The target was the S1 motif domain of human eukaryotic translation initiation factor 2 subunit 1.

Target sequence: EDVVMVNVRSIAEMGAYVSLLEYNNIEGMILLSELSRRRIRSINKLIRIGRNECVVVIRVDKEKGYIDLSKR

Starting antibody Fv, each chain numbered sequentially: VH: EVQLVQSGAEVKKPGSSVKVSCKASGGSLSYITFSWVRQAPGQGLEWMGAILLSHGLTNYAQKFQGRVTITADESTSTAYMELSSLRSEDTAVYYCARLNYAESLRPYWGQGTLVTVSS VL: NFMLTQPHSVSESPGKTVTISCTRSSGSIRSTHVQWYQQRPGSAPTTVIYENKKRSSGVPDRFSGSIDSSSNSASLTISGLKTEDEADYYCQSFDISSASTVFGGGTKLTVL

This is the structural model for those sequences.
Amino acid sequence: EDVVMVNVRSIAEMGAYVSLLEYNNIEGMILLSELSRRRIRSINKLIRIGRNECVVVIRVDKEKGYIDLSKR
Amino acid sequence: EVQLVQSGAEVKKPGSSVKVSCKASGGSLSYITFSWVRQAPGQGLEWMGAILLSHGLTNYAQKFQGRVTITADESTSTAYMELSSLRSEDTAVYYCARLNYAESLRPYWGQGTLVTVSS
Amino acid sequence: NFMLTQPHSVSESPGKTVTISCTRSSGSIRSTHVQWYQQRPGSAPTTVIYENKKRSSGVPDRFSGSIDSSSNSASLTISGLKTEDEADYYCQSFDISSASTVFGGGTKLTVL
């Protein structure tokens, strides 16, 4: 369970695309399905383009280069 | 340059199903979504749903929940949209659009597939 | 959920400037990026503006996009209008709360 700082680059229908500030700005994705698990009435207040956010690493796929993240 | 090629036009009877394919070529394969958007004659663009290719995760517009199924084959970079229980008001051009989050929020559009539902 | 509202139609003479508005009904227009699509009769849409104001490759610089927080809207501005600009134009954004894509109703641009 790694907690990392990310910068939100863009947001679309499946989640937020981010850069990991502590890891040479390698890229990952906050999945909106992980956000909806929390039942958040104002998800827009949790993440915003250009903001730094604290998130948890939930999966790393080294072969395809995916880093899946969750906003707790 | 990313190109999207969709399957050909279809004529369907009410109550049946249609499955449209959309194959992407070119571009990076990381963090790709395929969206399906339809346009009835003389009408605007209507989003139906999307799939995140790498994860198989889908989101559907509420209007189509229960009638639409979006699937994908990551190995061929192809998305599919199946719409069931067709009615005459489902007559439309069905477009796919591909977005790669790692590149930009500039989607690329397929050529469209006309689906005609008539008795 | 929110709506994006566009005028149904706009018209203007060749050489002039037109602005097509796209007003978001709830939540901030700045919360996600806005795209603009051009659709000529009988053709698929093409992306002319993405990420609020970036032009797609090959789109002339007379096309520009902007965001106005005070009116909670995005705008597509086309200067130096040409008859070839006659098309339907759609704005689009993303709804984070419902994990969905939202289109405006579309605007028919007529160049007289």
């Amino acid at each position: 369970e790694d907690v990392v700082m990310v910068n939100v680059r863009s947001i679309a229908e499946m989640g937020a695309y981010v850069s990991l500030l502590e890891y040479n700005n390698i890229e990952g994705m906050i999945l909106l399905s992980e956000l909806s698990r929390r039942r958040i009435r104002s998800i827009n207040k949790l993440i915003r383009i250009g903001r730094n956010e604290c998130v948890v690493v939930i999966r790393v796929d080294k072969e395809k280069g995916y880093i899946d993240l969750s906003k707790r | 340059e990313v190109q999207l090629v969709q399957s050909g036009a279809e004529v369907k009877k009410p109550g049946s199903s249609v499955k449209v394919s959309c194959k992407a070529s070119g571009g990076s394969l990381s963090y790709i979504t395929f969206s399906w958007v339809r346009q009835a004659p003389g009408q605007g663009l209507e989003w139906m749903g999307a799939i995140l290719l790498s994860h198989g995760l889908t989101n559907y517009a509420q209007k189509f929940q229960g009638r639409v199924t979006i699937t994908a084959d990551e190995s061929t970079s192809t998305a599919y949209m199946e719409l069931s229980s067709l009615r005459s008001e489902d007559t439309a051009v069905y477009y796919c659009a591909r977005l790669n989050y790692a590149e930009s929020l500039r989607p690329y559009w397929g050529q469209g597939t006309l689906v005609t539902v008539s008795s | 959920n929110f709506m994006l509202t566009q005028p149904h139609s706009v018209s203007e003479s060749p050489g002039k400037t037109v602005t097509i508005s796209c007003t978001r009904s709830s939540g901030s227009i700045r919360s996600t990026h806005v795209q603009w699509y051009q659709q000529r009769p009988g053709s698929a849409p093409t992306t002319v503006i993405y990420e609020n104001k970036k032009r797609s490759s090959g789109v002339p610089d007379r096309f520009s996009g902007s965001i106005d927080s005070s009116s909670n809207s995005a705008s597509l501005t086309i200067s130096g209008l040409k008859t070839e600009d006659e098309a339907d134009y759609y704005c689009q954004s993303f709804d984070i709360s419902s994990a969905s894509t939202v289109f405006g109703g579309g605007t028919k641009l007529t160049v007289l």

Every structure and binding outcome described here was predicted by computation rather than measured.

## Trial 1: light-chain 31

Changing light-chain serine 31 to tyrosine left the prediction level with the starting design, which remained the reference. In CDR-L1, the serine had only grazed target Ile11 and Ile49. The longer tyrosine lay against target Asn44 and hydrogen-bonded to it, but a new bond may do no more than replace one to water.

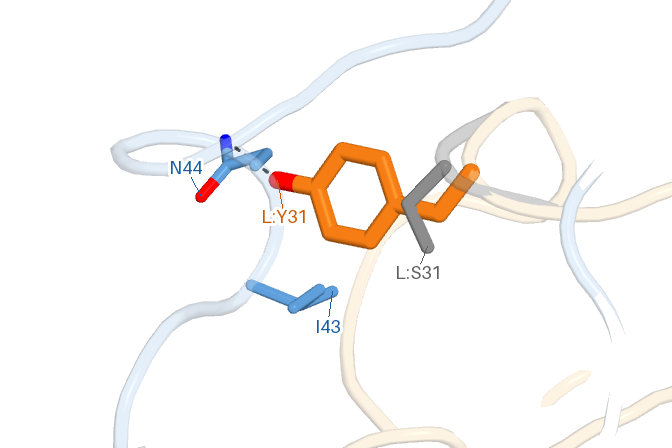
Light-chain serine 31 (gray) to tyrosine (orange), with target Ile43 and Asn44 in blue. Dashes in these pictures mark polar contacts in a single prediction; the text counts only contacts that most of the models share.

## Trial 2: light-chain 31 and 99

Light-chain serine 31 to valine and alanine 99 to glycine together came out ahead in the prediction, giving a new reference. Val31 extended the serine's glancing contacts to target Ile43 and Asn44. Gly99 in CDR-L3, like the alanine, only brushed target Glu13 and Leu32. Valine may suit the nearby target isoleucines, but such faint contacts did not explain the gain.

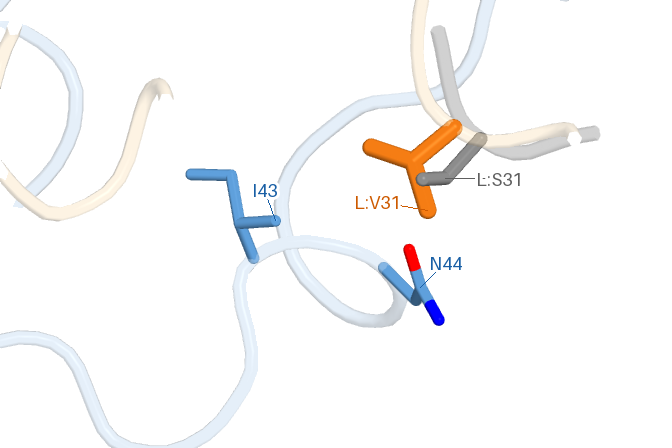
Light-chain serine 31 to valine, beside target Ile43 and Asn44.

## Trial 3: heavy-chain 101

Heavy-chain tyrosine 101 to leucine made little predicted difference and was not kept. This CDR-H3 position still contacted target Ala12, Tyr17 and Met29, but lost its hydrogen bonds to the backbone of target Glu13 and Met14. New contacts from heavy-chain Ser35, Trp47 and Ala50 to Glu13 may have compensated.

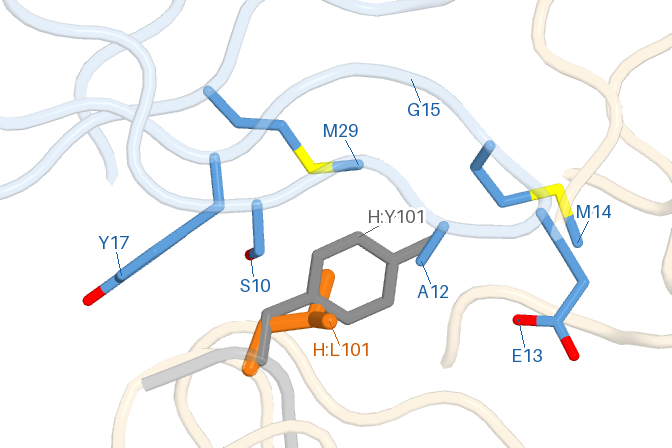
Heavy-chain tyrosine 101 to leucine, among target Ala12, Glu13, Met14, Tyr17 and Met29.

## Trial 4: light-chain 96

With light-chain isoleucine 96 changed to valine, the design came out slightly ahead in the prediction and became the reference. The smaller CDR-L3 side chain stayed against target Ile11 and Leu32 while giving up Gly15 and Ile43. It remained a hydrophobic match for that patch, though the contacts offered no reason for the improvement.

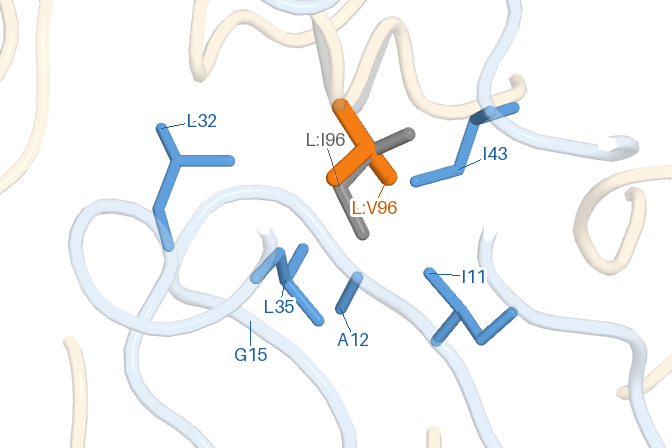
Light-chain isoleucine 96 to valine, with target Ile11, Gly15, Leu32 and Ile43.

## Trial 5: heavy-chain 29 and 33, light-chain 99

Heavy-chain leucine 29 to isoleucine and threonine 33 to tyrosine, with light-chain glycine 99 to asparagine, came out far behind in the prediction and were discarded. Ile29 reached target Lys64, and Asn99 met target Leu32. In CDR-H1, Tyr33 kept the threonine's hydrogen bond to target Glu13 and now pressed against it as well as Met14. Meanwhile, heavy-chain Tyr101 lost its bonds to that loop's backbone. Crowding by the new ring was plausible, but no mutation was tested alone.

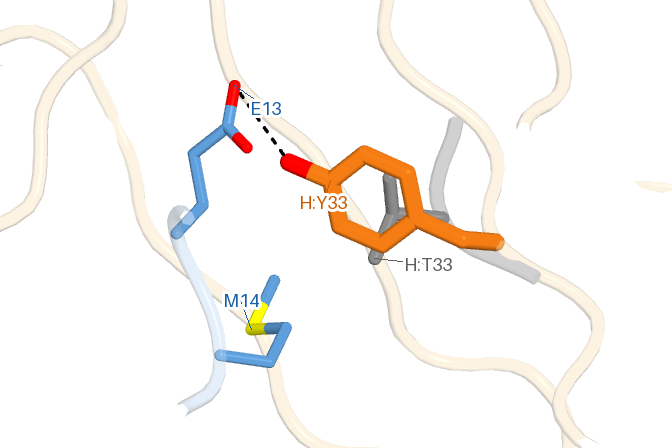
Heavy-chain threonine 33 to tyrosine, beside target Glu13 and Met14.

## Trial 6: heavy-chain 31 and 102, light-chain 94

This trial combined heavy-chain tyrosine 31 to leucine and alanine 102 to phenylalanine with light-chain phenylalanine 94 to methionine. The prediction put it far behind, so the reference stood. Leu31 stayed on target Tyr17, Met29 and Tyr66 and bonded to Tyr17 through its backbone, but lacked the tyrosine's bond to the target Ile67 backbone. Phe102 spread beyond target Tyr17 to Arg9, Ser10 and Glu27, while Met94 retained target Ala12 and Glu13. The missing bond or the added bulk could have contributed.

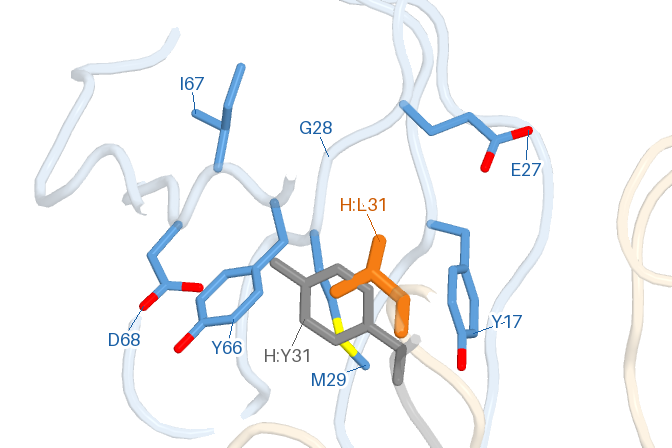
Heavy-chain tyrosine 31 to leucine, with target Tyr17, Met29, Tyr66 and Ile67.

## Trial 7: heavy-chain 52

Heavy-chain leucine 52 to valine came out behind in the prediction and was dropped. Both side chains touched target Met14 from CDR-H2, but heavy-chain Thr33 lost its hold on target Glu13 and Met14. Valine is shorter and branches closer to the backbone, which may have unsettled the neighboring fit.

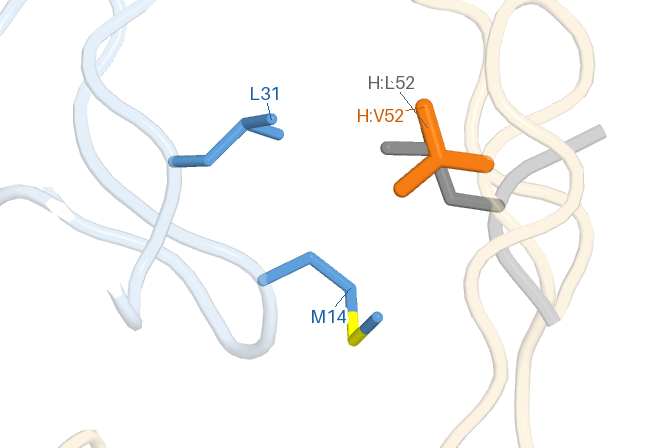
Heavy-chain leucine 52 to valine, near target Met14 and Leu31.

## Trial 8: light-chain 31, 96 and 100

Light-chain valine 31 to serine, valine 96 to isoleucine and serine 100 to threonine finished level in the prediction, leaving the reference unchanged. Position 31 traded nonpolar contact with target Ile43 for a hydrogen bond to Asn44. Ile96 added target Gly15, Leu35 and Ile43, and position 100 still only skimmed target Glu13. Broader contact brought no net benefit.

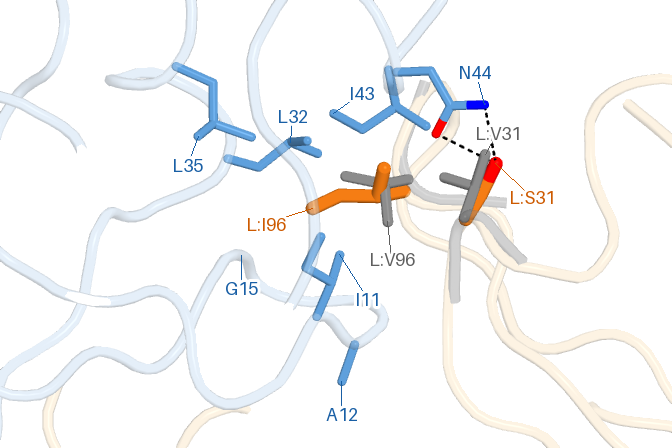
Light-chain valine 96 to isoleucine and valine 31 to serine, with target Ile11, Leu32, Ile43 and Asn44.

## Trial 9: heavy-chain 29 and 31, light-chain 33

Heavy-chain leucine 29 to lysine and tyrosine 31 to arginine, plus light-chain histidine 33 to tyrosine, came out about even in the prediction and were not retained. Arg31 preserved the tyrosine's contacts, including the bond to the target Ile67 backbone, and added a salt bridge to target Asp68. Its long stem and polar tip apparently could fill a similar role. Lys29 stayed peripheral, while light-chain Tyr33 added target Ser10.

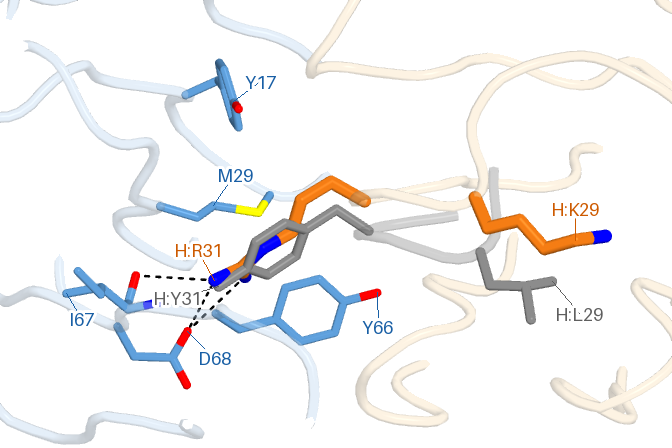
Heavy-chain tyrosine 31 to arginine and leucine 29 to lysine, with target Tyr66, Ile67 and Asp68.

## Trial 10: heavy-chain 30 and 101

Pairing heavy-chain serine 30 to arginine with tyrosine 101 to leucine put the design behind in the prediction, and neither was kept. Where the serine had made little contact, Arg30 leaned on target Gly65 and Tyr66 and bonded to the Gly65 backbone. Leu101 lost all the tyrosine's partners and touched target Ser10 instead, a loss that probably outweighed those additions.

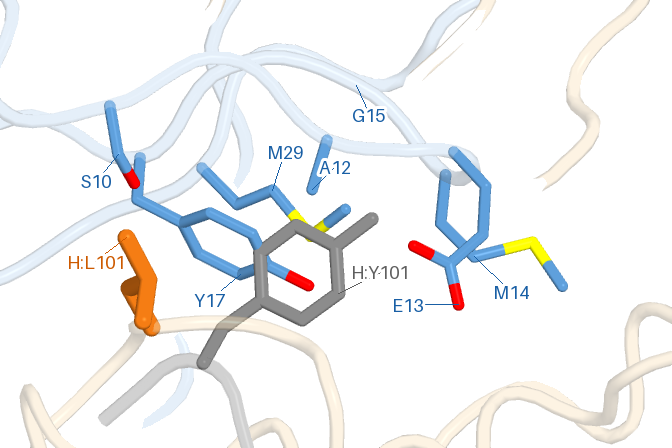
Heavy-chain tyrosine 101 to leucine, with target Ser10, Ala12, Tyr17 and Met29.

## Trial 11: heavy-chain 103, light-chain 96 and 100

Heavy-chain glutamate 103 to valine, with light-chain valine 96 to isoleucine and serine 100 to threonine, hardly moved the prediction, and the reference held. The glutamate had no stable target partner, and Val103 merely brushed target Glu27. Thr100 remained marginal. Ile96 again covered more surface, adding target Ala12, Gly15 and Ile43, but heavy-chain Thr33 and Tyr101 lost bonds to target Glu13.

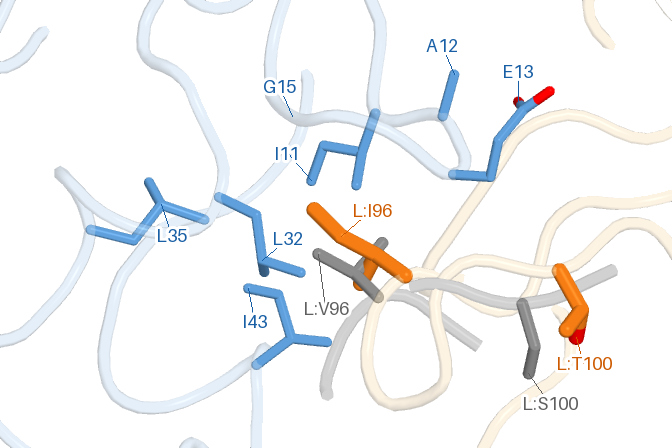
Light-chain valine 96 to isoleucine and serine 100 to threonine, with target Ile11, Glu13, Leu32 and Ile43.

## Trial 12: heavy-chain 101

Tried alone on the reference that now carried light-chain Val96, heavy-chain tyrosine 101 to leucine came out behind in the prediction and was set aside. Leucine kept target Tyr17 and Met29 but lost Ala12 and the backbone bonds to Glu13 and Met14. Heavy-chain Thr33 and Leu52 also parted from Met14, which may explain the difference from trial 3.

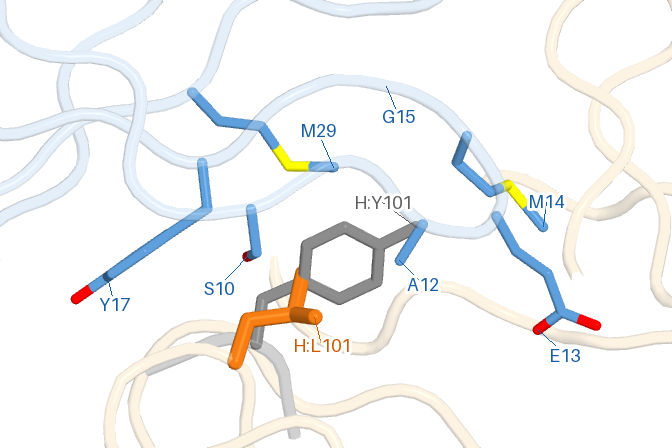
Heavy-chain tyrosine 101 to leucine, beside target Glu13, Met14, Tyr17 and Met29.

## Trial 13: light-chain 33, 98 and 101

Light-chain histidine 33 to tyrosine, serine 98 to alanine and threonine 101 to valine edged slightly ahead in the prediction, and all entered the reference. The larger Tyr33 kept target Ile49 and added Ser10. Val101 made firmer contact with target Glu13, while Ala98 lost a faint touch on target Leu32. Closer packing may have helped, though the credit belonged to the set.

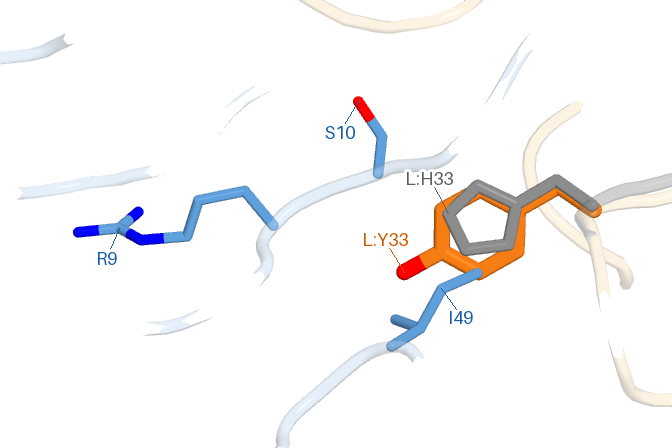
Light-chain histidine 33 to tyrosine, with target Arg9, Ser10 and Ile49.

## Trial 14: heavy-chain 29 and 33, light-chain 53

Heavy-chain leucine 29 to lysine and threonine 33 to valine, together with light-chain lysine 53 to serine, came out ahead in the prediction and were carried forward. Val33 kept contact with target Met14 but gave up the hydrogen bond to Glu13. Neither Lys29 nor Ser53 steadily touched the target. Valine resembles threonine with a methyl replacing the hydroxyl, which may suit a methionine neighbor, but its effect was not isolated.

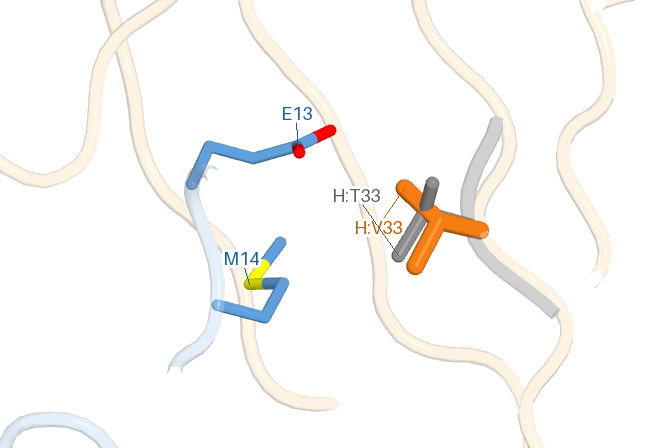
Heavy-chain threonine 33 to valine, beside target Glu13 and Met14.

## Trial 15: heavy-chain 101, light-chain 96

With heavy-chain tyrosine 101 to phenylalanine and light-chain valine 96 to isoleucine, the design fell behind in the prediction and was not adopted. Phe101 still lay against target Ala12, Tyr17 and Met29, but lost the hydrogen bonds to Glu13 and Met14. Ile96 added target Gly15, Leu32 and Leu35. Since that isoleucine had mattered little before, the missing hydroxyl seemed the likelier cause.

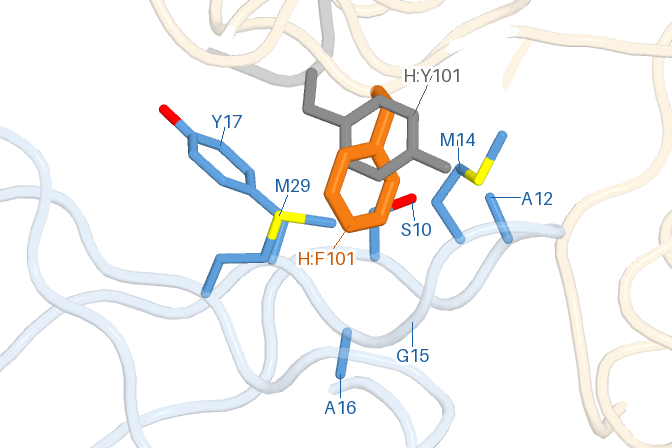
Heavy-chain tyrosine 101 to phenylalanine, with target Ala12, Met14, Tyr17 and Met29.

## The resulting design

The reference from trial 14 was the best overall, far ahead of the start in the prediction, with a moderately confident modelled interface. It carried heavy-chain Lys29 and Val33, and light-chain Val31, Tyr33, Ser53, Val96, Ala98, Gly99 and Val101.

Final sequence: VH: EVQLVQSGAEVKKPGSSVKVSCKASGGSKSYIVFSWVRQAPGQGLEWMGAILLSHGLTNYAQKFQGRVTITADESTSTAYMELSSLRSEDTAVYYCARLNYAESLRPYWGQGTLVTVSS VL: NFMLTQPHSVSESPGKTVTISCTRSSGSIRVTYVQWYQQRPGSAPTTVIYENSKRSSGVPDRFSGSIDSSSNSASLTISGLKTEDEADYYCQSFDVSAGSVVFGGGTKLTVL

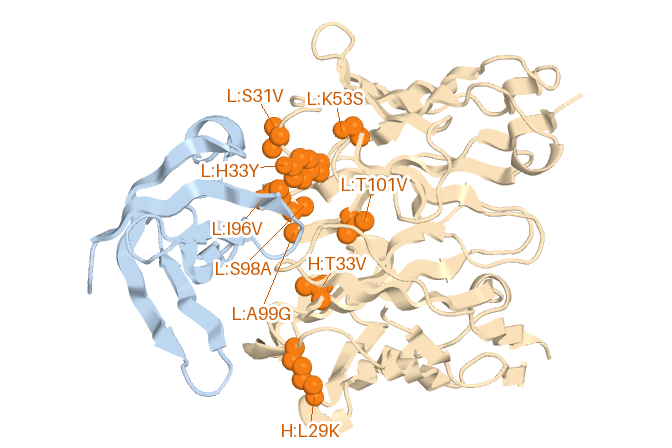
The final complex, with the target pale blue, the binder pale orange and side chains that differ from the start as orange spheres.

The predictions favored an interface built on side chains that both covered the target's Tyr17 and Met29 surface and hydrogen-bonded to its backbone. Tyrosine did this at heavy-chain 101 and 31, with arginine tolerated at 31 in one combination. Around target Met14, they favored heavy-chain Leu52 and a compact residue at 33. Heavy-chain His55, Asn59 and Glu74, never varied, supplied polar contacts to target Asp68, Glu13 and Lys64, respectively. On the light chain, the favored designs placed small hydrophobic residues at 31 and 96 near target Ile11 and Ile43, and tyrosine at 33 against target Ser10 and Ile49.

The predictions argued against shortening heavy-chain Leu52 or removing the hydroxyl of heavy-chain Tyr101. More tentatively, because these came only in combinations, they disfavored leucine at heavy-chain 31 and large rings at heavy-chain 33 or 102.